# A nanobody against a DUF2283 domain-containing protein

The target is a DUF2283 domain-containing protein from Actinomycetota: MSLRAGPYTFNHVTYDGPSDVLYAAIASPGAAAERRPTPEAHVLRFDSRGRFAGIILVSPREQLEREGGVFISLPDGSRARVQGFDRLLGDTNEY

The starting nanobody, numbered sequentially rather than by an antibody scheme, is: QVQLQESGGGLVQPGGSLRLSCAASGTDDPYNPMGWYRQAPGKERELVASISNDDDTDYAESVEGRFTISRDNVKNTLYLQMNSLKPEDTAMYYCRDLQTLSWGQGTQVTVSS

The predicted pose of the binder on its target:
Amino acid sequence: MSLRAGPYTFNHVTYDGPSDVLYAAIASPGAAAERRPTPEAHVLRFDSRGRFAGIILVSPREQLEREGGVFISLPDGSRARVQGFDRLLGDTNEY
Amino acid sequence: QVQLQESGGGLVQPGGSLRLSCAASGTDDPYNPMGWYRQAPGKERELVASISNDDDTDYAESVEGRFTISRDNVKNTLYLQMNSLKPEDTAMYYCRDLQTLSWGQGTQVTVSS
Repeated sequence: MSLRAGPYTFNHVTYDGPSDVLYAAIASPGAAAERRPTPEAHVLRFDSRGRFAGIILVSPREQLEREGGVFISLPDGSRARVQGFDRLLGDTNEY
Repeated sequence: QVQLQESGGGLVQPGGSLRLSCAASGTDDPYNPMGWYRQAPGKERELVASISNDDDTDYAESVEGRFTISRDNVKNTLYLQMNSLKPEDTAMYYCRDLQTLSWGQGTQVTVSS
């Protein structure tokens, strides 16, 4: 159960279906010290040392349906497709 | 503080090969996602190859099949093997730690007859 965007693999993923919010972290879940919004209305999370730690996808199911994919601007400003969200939805609810 | 030092650049003829190295020091985690970028004169810096925190690799379409990113976790060194070099590959090449967002100082690669 992981997601990938660009060079980042998020090994700790939690999806709240009712709110349509996905939390993904590179390492173990933990308190982030800083959050930065993205143009796609998602969130980048950084730890207390300023290291990129994870993402929060806001309404990724809605974006997938509307745009055909889930996209996020990474810390370097590049836009990436989030890979693996479709598979996560398929595992939880297909019908 | 992560510090990155690139080496291995140089002048090479088309069709030749080079191997770039990036020595990393001051890192807490030898498995941080890393990338090689390049900047040609008059162009923006672009991602050429990356290696994820799970060792998955990805490449720009223009170099796929010719370039190989790898690393040695014992030496904390990132590599870029560049084969079948073309004049279009001429650029300053930079390594980057993608979790700390630190840059190296760059190494020049020039592919010319």

All structures and effects described here come from computation, not from experiment.

## Round 1: S52D

Binder Ser52, in CDR2, grazes target Arg4, Pro7 and Thr9. Predicted binding after S52D is weaker than for the starting design, which serves as the reference. The variant cannot be placed reliably on the target, so its contacts are unknown. Any attraction to target Arg4 seems insufficient to pay for a carboxylate here.

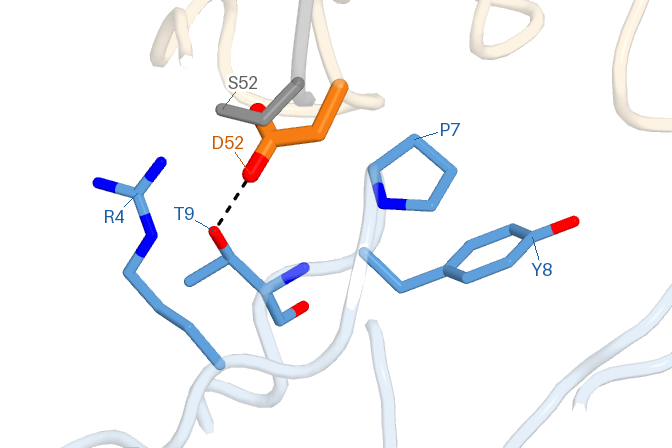
S52D, with the old side chain in gray, the new one in orange, and target Arg4, Pro7, Tyr8 and Thr9 in blue. The close-ups each come from a single predicted structure, whose polar contacts are dashed; the description keeps to bonds found in a majority of the models.

## Round 2: S52K

S52K gives the same lightly engaged serine a long, positive side chain. With it in place, the binder appears to underperform the reference in the model, and again no dependable pose emerges. Since both charges lose, the sign of the charge is probably not the issue.

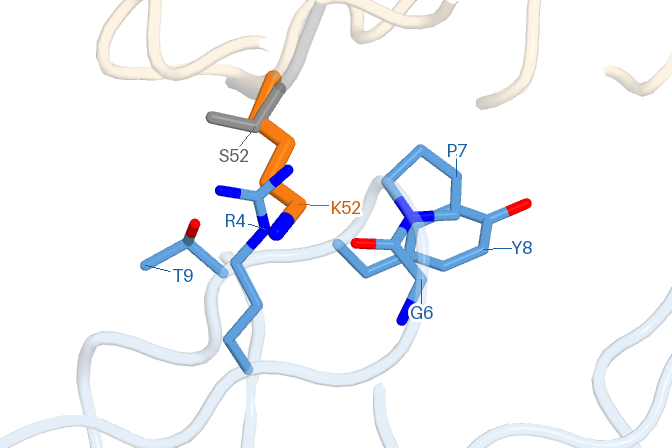
S52K, overlaid on the reference pose near target Arg4, Pro7 and Thr9.

## Round 3: N53M+L98I

Binder Asn53 hydrogen-bonds to the backbone of target Thr9 and rests against Thr9 and Ile26. Binder Leu98, in CDR3, lies on target Pro7 and Tyr8, with a backbone hydrogen bond to the latter. Following N53M+L98I, the complex is predicted to be less stable. Its geometry is uncertain. Methionine lacks the hydrogen-bonding amide and isoleucine branches closer to the backbone, so either could be responsible.

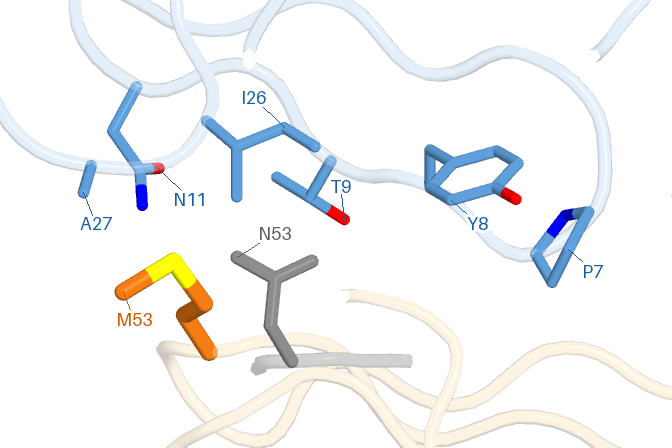
N53M beside target Thr9, Asn11 and Ile26.

## Round 4: S52I+Q99F

This pair puts hydrophobic groups at binder Ser52 and Gln99. The glutamine pairs backbone to backbone with target Phe52 and also hydrogen-bonds to that backbone through its side chain. Computed binding after S52I+Q99F is weaker. No trustworthy arrangement is found, and possible crowding by isoleucine cannot be separated from the effect of the new ring.

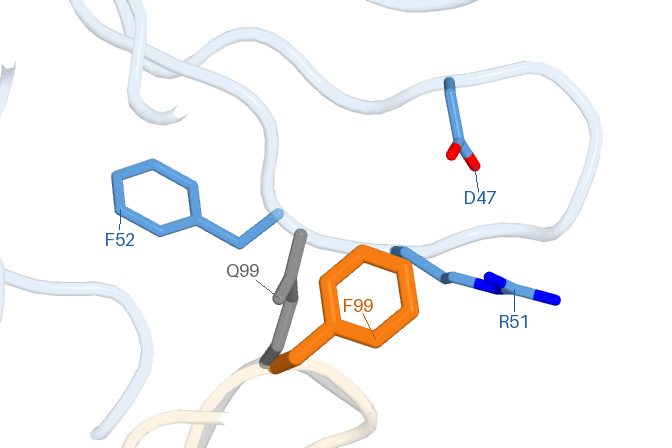
Q99F, overlaid on the reference pose near target Asp47, Arg51 and Phe52.

## Round 5: S50I

Binder Ser50, in CDR2, sits against target Pro7. With S50I in place, the binder is expected to fall short of the reference. The new contacts are unresolved. Although isoleucine could suit a proline ring chemically, there may be too little room for it.

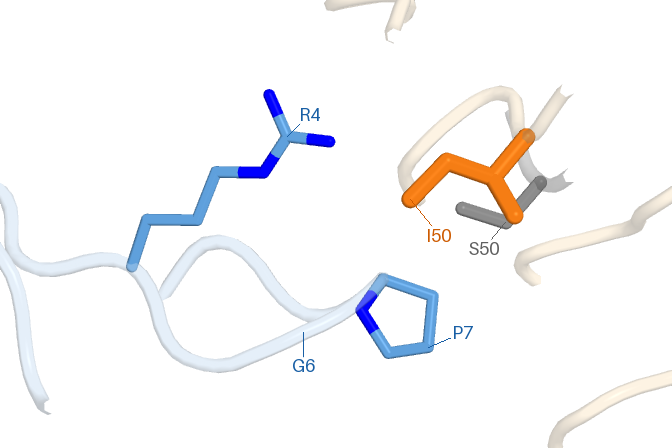
S50I beside target Arg4, Gly6 and Pro7.

## Round 6: N32P

Binder Asn32, in CDR1, makes no lasting contact with the target. Following N32P, the modelled complex is far more stable, and this variant becomes the reference. Pro32 makes no lasting contact either, so direct interactions do not explain the gain. Proline restricts the backbone and may hold the loop, including neighbouring Pro33, in a shape suited to binding.

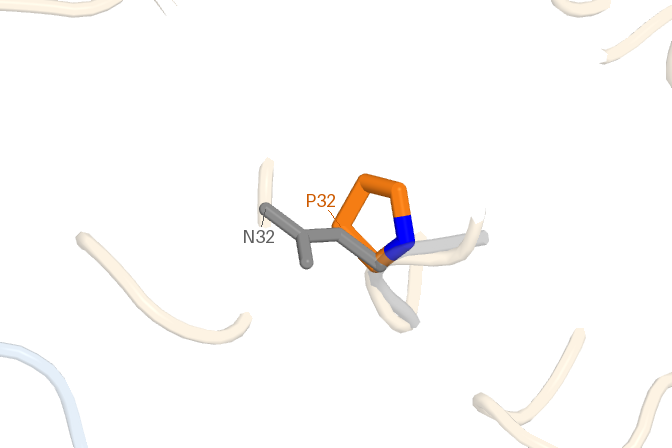
N32P, with no target residue close enough to be drawn.

## Round 7: L98E+L101P

In CDR3, binder Leu98 covers target Pro7 and Tyr8, while binder Leu101 leans on target Pro75. Binding after L98E+L101P is predicted to be much weaker. The variant finds no well-defined position. Glutamate may put a charge against nonpolar rings, and proline may distort the loop, but their shares of the loss are unknown.

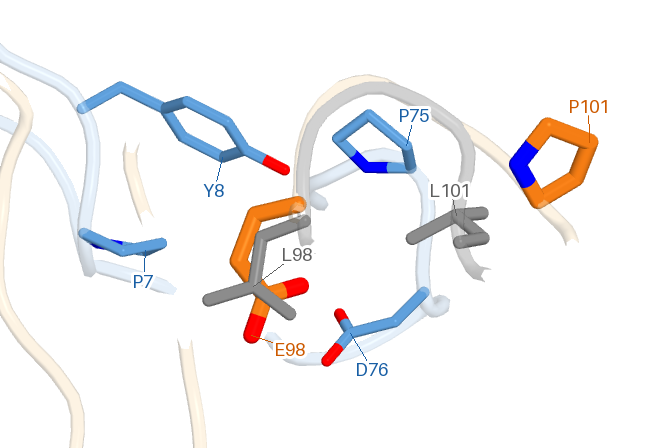
L98E+L101P with target Pro7, Tyr8, Pro75 and Asp76.

## Round 8: S52L+D54Q

In the current reference, binder Ser52 touches target Pro7 and hydrogen-bonds to target Thr9, which binder Asp54 also contacts. With S52L+D54Q in place, the binder appears in the model to underperform the reference badly. Its placement is unreliable. Both side chains grow and the serine hydroxyl disappears, which plausibly spoils the fit around target Thr9.

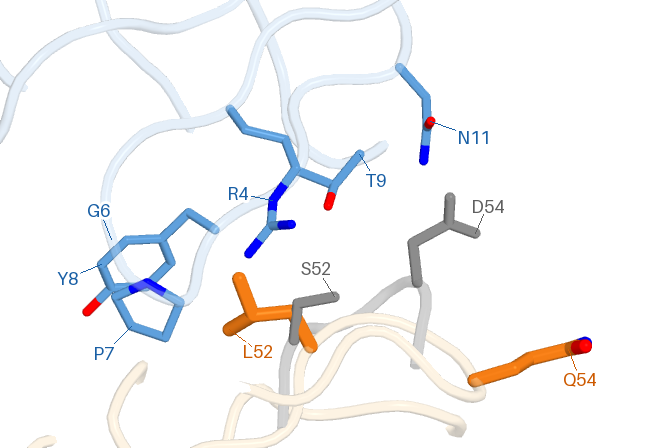
S52L+D54Q, overlaid on the reference pose near target Pro7, Thr9 and Asn11.

## Round 9: P33R

Binder Pro33, in CDR1, nestles against target Pro7 and Tyr8. Following P33R, the complex is computed to be far less stable. No clear binding mode remains. A compact ring probably suits this patch better than a long, charged chain, and it may also help shape the loop.

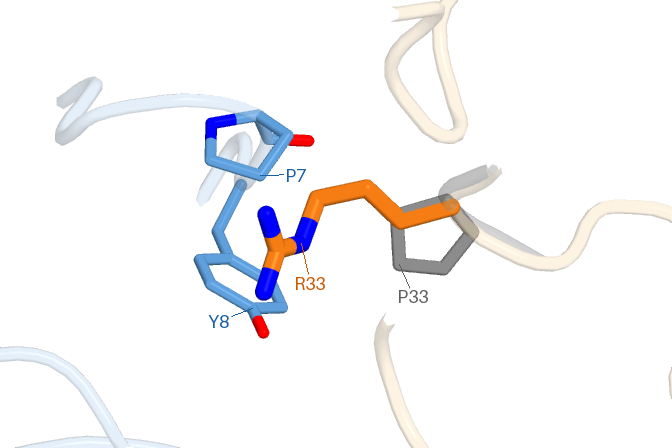
P33R, overlaid on the reference pose near target Pro7 and Tyr8.

## Round 10: D56I+Q99L

Binder Asp56, in CDR2, forms a salt bridge with target Arg4, and binder Gln99 both touches and hydrogen-bonds to target Phe52. Predicted binding after D56I+Q99L is stronger, and both mutations join the reference.

Ile56 lies against target Arg4 without the salt bridge. Leu99 retains the backbone pairing with target Phe52, and binder Asp54 gains a hydrogen bond to target Thr9. The lost polar interactions may have been worth little against competing water, though neither mutation can be credited alone.

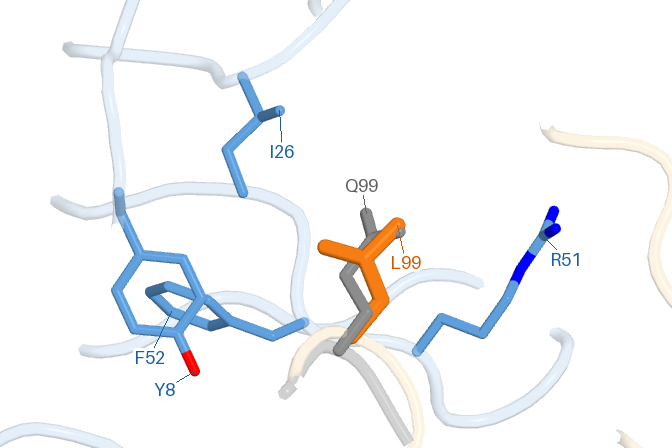
Q99L among target Tyr8, Ile26, Arg51 and Phe52.

## Round 11: S52A+L98W

Binder Ser52 now only brushes target Pro7 and Thr9, while binder Leu98 remains on target Pro7 and Tyr8. With S52A+L98W in place, the binder is predicted to trail the reference by a wide margin. Yet both new residues keep the old contacts, and binder Arg96 gains a salt bridge with target Asp76. The contacts do not account for the loss, though the bulky indole or the missing hydroxyl might.

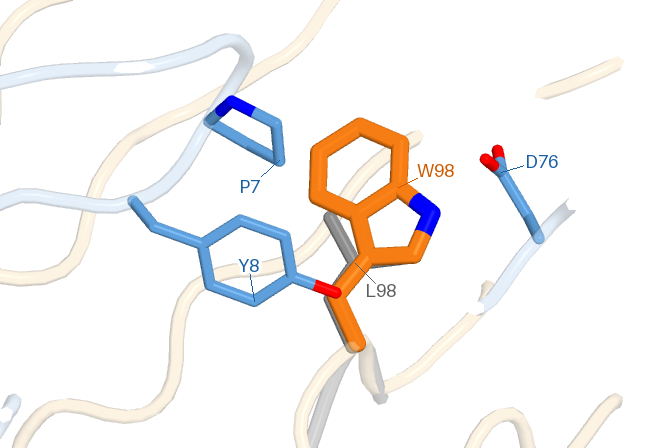
L98W beside target Pro7, Tyr8 and Asp76.

## Round 12: L99Q+L101Y

Binder Leu99 pairs with the backbone of target Phe52, and binder Leu101 meets target Pro75. Following L99Q+L101Y, the modelled complex is less stable. The restored glutamine regains its side-chain bond to target Phe52 and touches target Ile26. Tyr101 stays on target Pro75 and hydrogen-bonds to target Tyr8, while binder Asp54 loses its bond to target Thr9. The added polar groups may not repay the cost of shedding water.

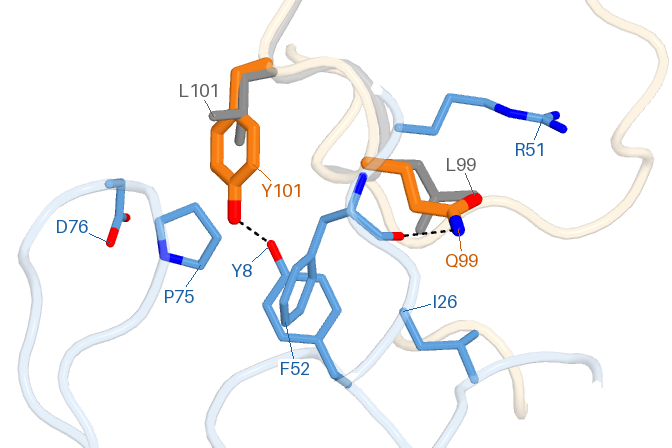
L99Q+L101Y with target Tyr8, Ile26, Phe52 and Pro75.

## Round 13: L98T+L99F

These adjacent binder leucines face different partners: Leu98 engages target Pro7 and Tyr8, and Leu99 the backbone of target Phe52. Binding after L98T+L99F is expected to be much weaker. The pose is too uncertain to give contacts. Threonine may cover the target rings poorly, phenylalanine may be too large, or both.

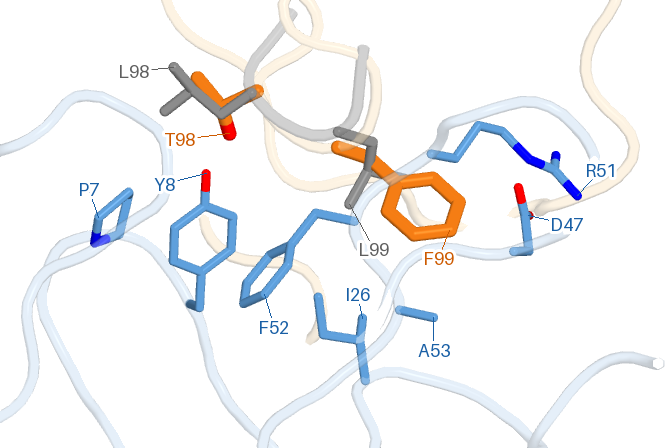
L98T+L99F near target Pro7, Tyr8, Arg51 and Phe52.

## Round 14: D29F+Y31N

Neither Asp29 nor Tyr31, both in the binder's CDR1, touches the target consistently. With D29F+Y31N in place, the binder is predicted to outbind the reference, and the pair is carried forward. Phe29 settles against target Ala27, while Asn31 has no regular partner. The new nonpolar contact is a plausible source of the gain, although the mutations are not tested apart.

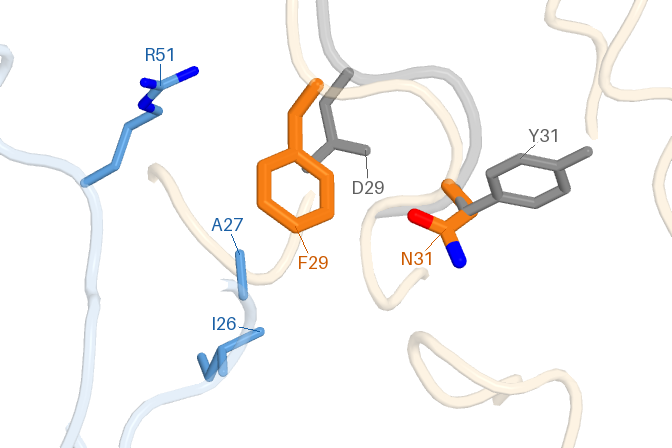
D29F+Y31N with target Ile26, Ala27 and Arg51.

## Round 15: S52N+L99Y

Binder Ser52 skims target Pro7 and Thr9. Binder Leu99 now rests on target Arg51 as well as pairing with target Phe52. Following S52N+L99Y, the computed complex is far less stable.

Asn52 contacts target Pro7 and hydrogen-bonds to target Thr9. Tyr99 keeps the leucine's interactions and adds contact with target Phe52, and binder Arg96 bonds to the backbone of target Asp76. These richer contacts leave the loss unexplained, and may conceal strain or a cost of burying polar groups.

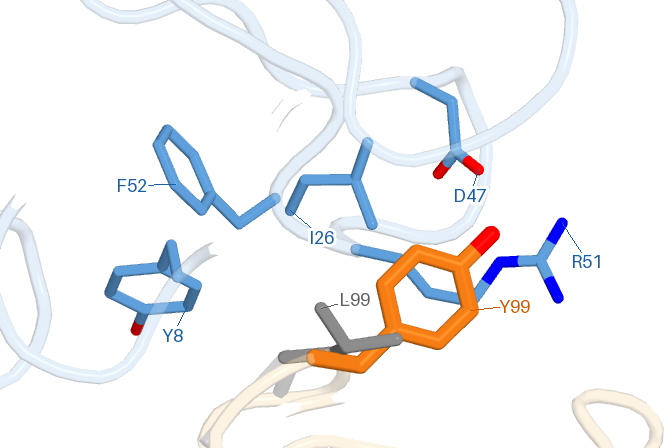
L99Y among target Tyr8, Ile26, Arg51 and Phe52.

## Round 16: D28N+L98R

Binder Asp28, in CDR1, forms salt bridges with target Arg49 and Arg51, while binder Leu98 occupies the patch at target Pro7 and Tyr8. Predicted binding after D28N+L98R is much weaker.

Asn28 loses the bridges and only grazes target Arg51. Arg98 preserves the leucine's contacts and adds a salt bridge to target Asp76, while binder Arg96 and Leu99 gain contact with target Asp76 and Tyr8, respectively. These additions apparently cannot offset the loss of the acid, the placing of a charge on the ring patch, or both.

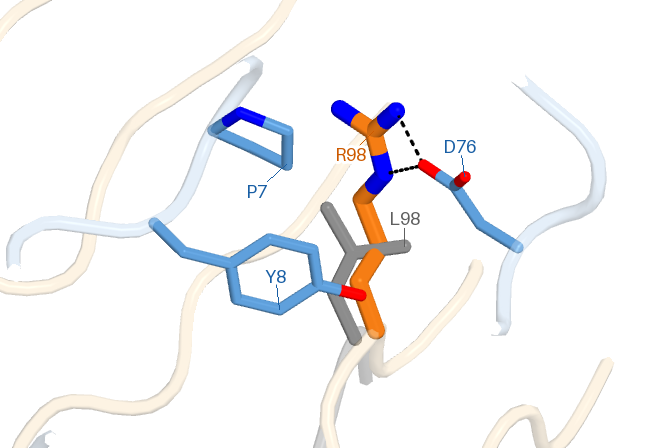
L98R beside target Pro7, Tyr8 and Asp76.

## Round 17: R96Y

Binder Arg96, in CDR3, makes only glancing contact with target Asp76. With R96Y in place, the modelled binder falls far behind the reference. Tyr96 has no persistent target partner. So faint a lost contact hardly explains the effect, but arginine may attract the aspartate at a distance or support the shape of CDR3.

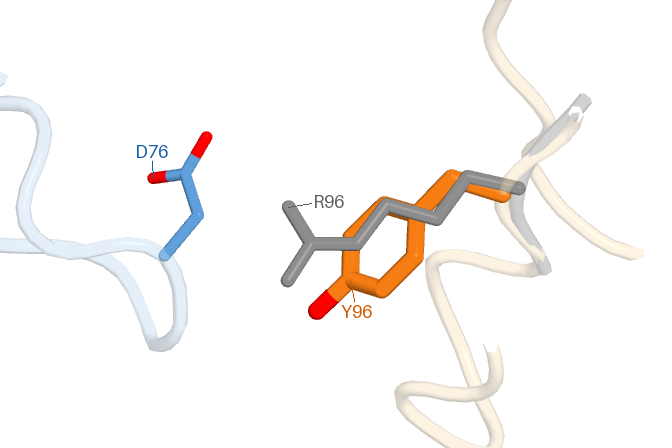
R96Y near target Asp76.

## The resulting design: D29F+Y31N+N32P+D56I+Q99L

The best design is the reference established in round 14: QVQLQESGGGLVQPGGSLRLSCAASGTDFPNPPMGWYRQAPGKERELVASISNDDITDYAESVEGRFTISRDNVKNTLYLQMNSLKPEDTAMYYCRDLLTLSWGQGTQVTVSS

It is predicted to bind far better than the starting nanobody, and its interface is modelled with confidence.

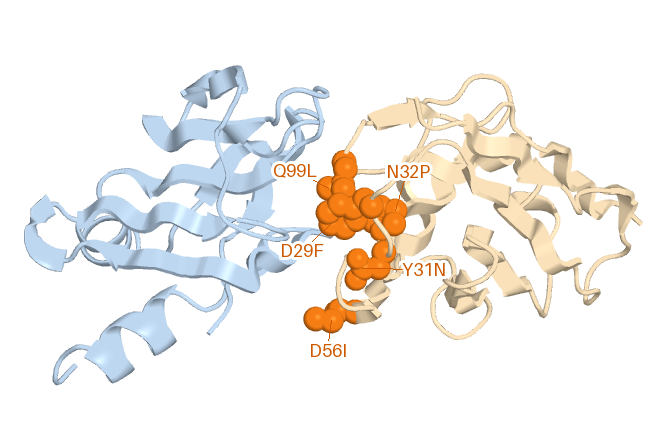
The whole final complex, with the target in pale blue, the binder in pale orange and the side chains that differ from the start as orange spheres.

## What the target wants from a binder

The predictions favor moderately sized nonpolar side chains over much of this surface. Binder Pro33 and Leu98 cover the patch at target Pro7 and Tyr8, binder Leu101 meets target Pro75, and binder Leu99 and Thr100 lie against target Arg51. Binder Ile56 on target Arg4 and binder Phe29 on target Ala27 extend this pattern, although they, like Leu99, arrive in paired mutations.

The favored design also keeps particular polar anchors: an acid at binder position 28 for target Arg49 and Arg51, an amide at 53 for the backbone of target Thr9, and backbone pairing between 99 and target Phe52. Binder Pro32 and Arg96 are strongly preferred to the alternatives tried, despite little or no direct contact.

The predictions argue for keeping serine at binder positions 50 and 52 and leucine at 98, and for avoiding arginine at 33 and aromatic rings at 99. The evidence at 98 and 99 comes only from paired mutations. Extra hydrogen bonds or salt bridges are not in themselves a reason to accept a mutation, since several variants gain them and are still predicted to bind less well.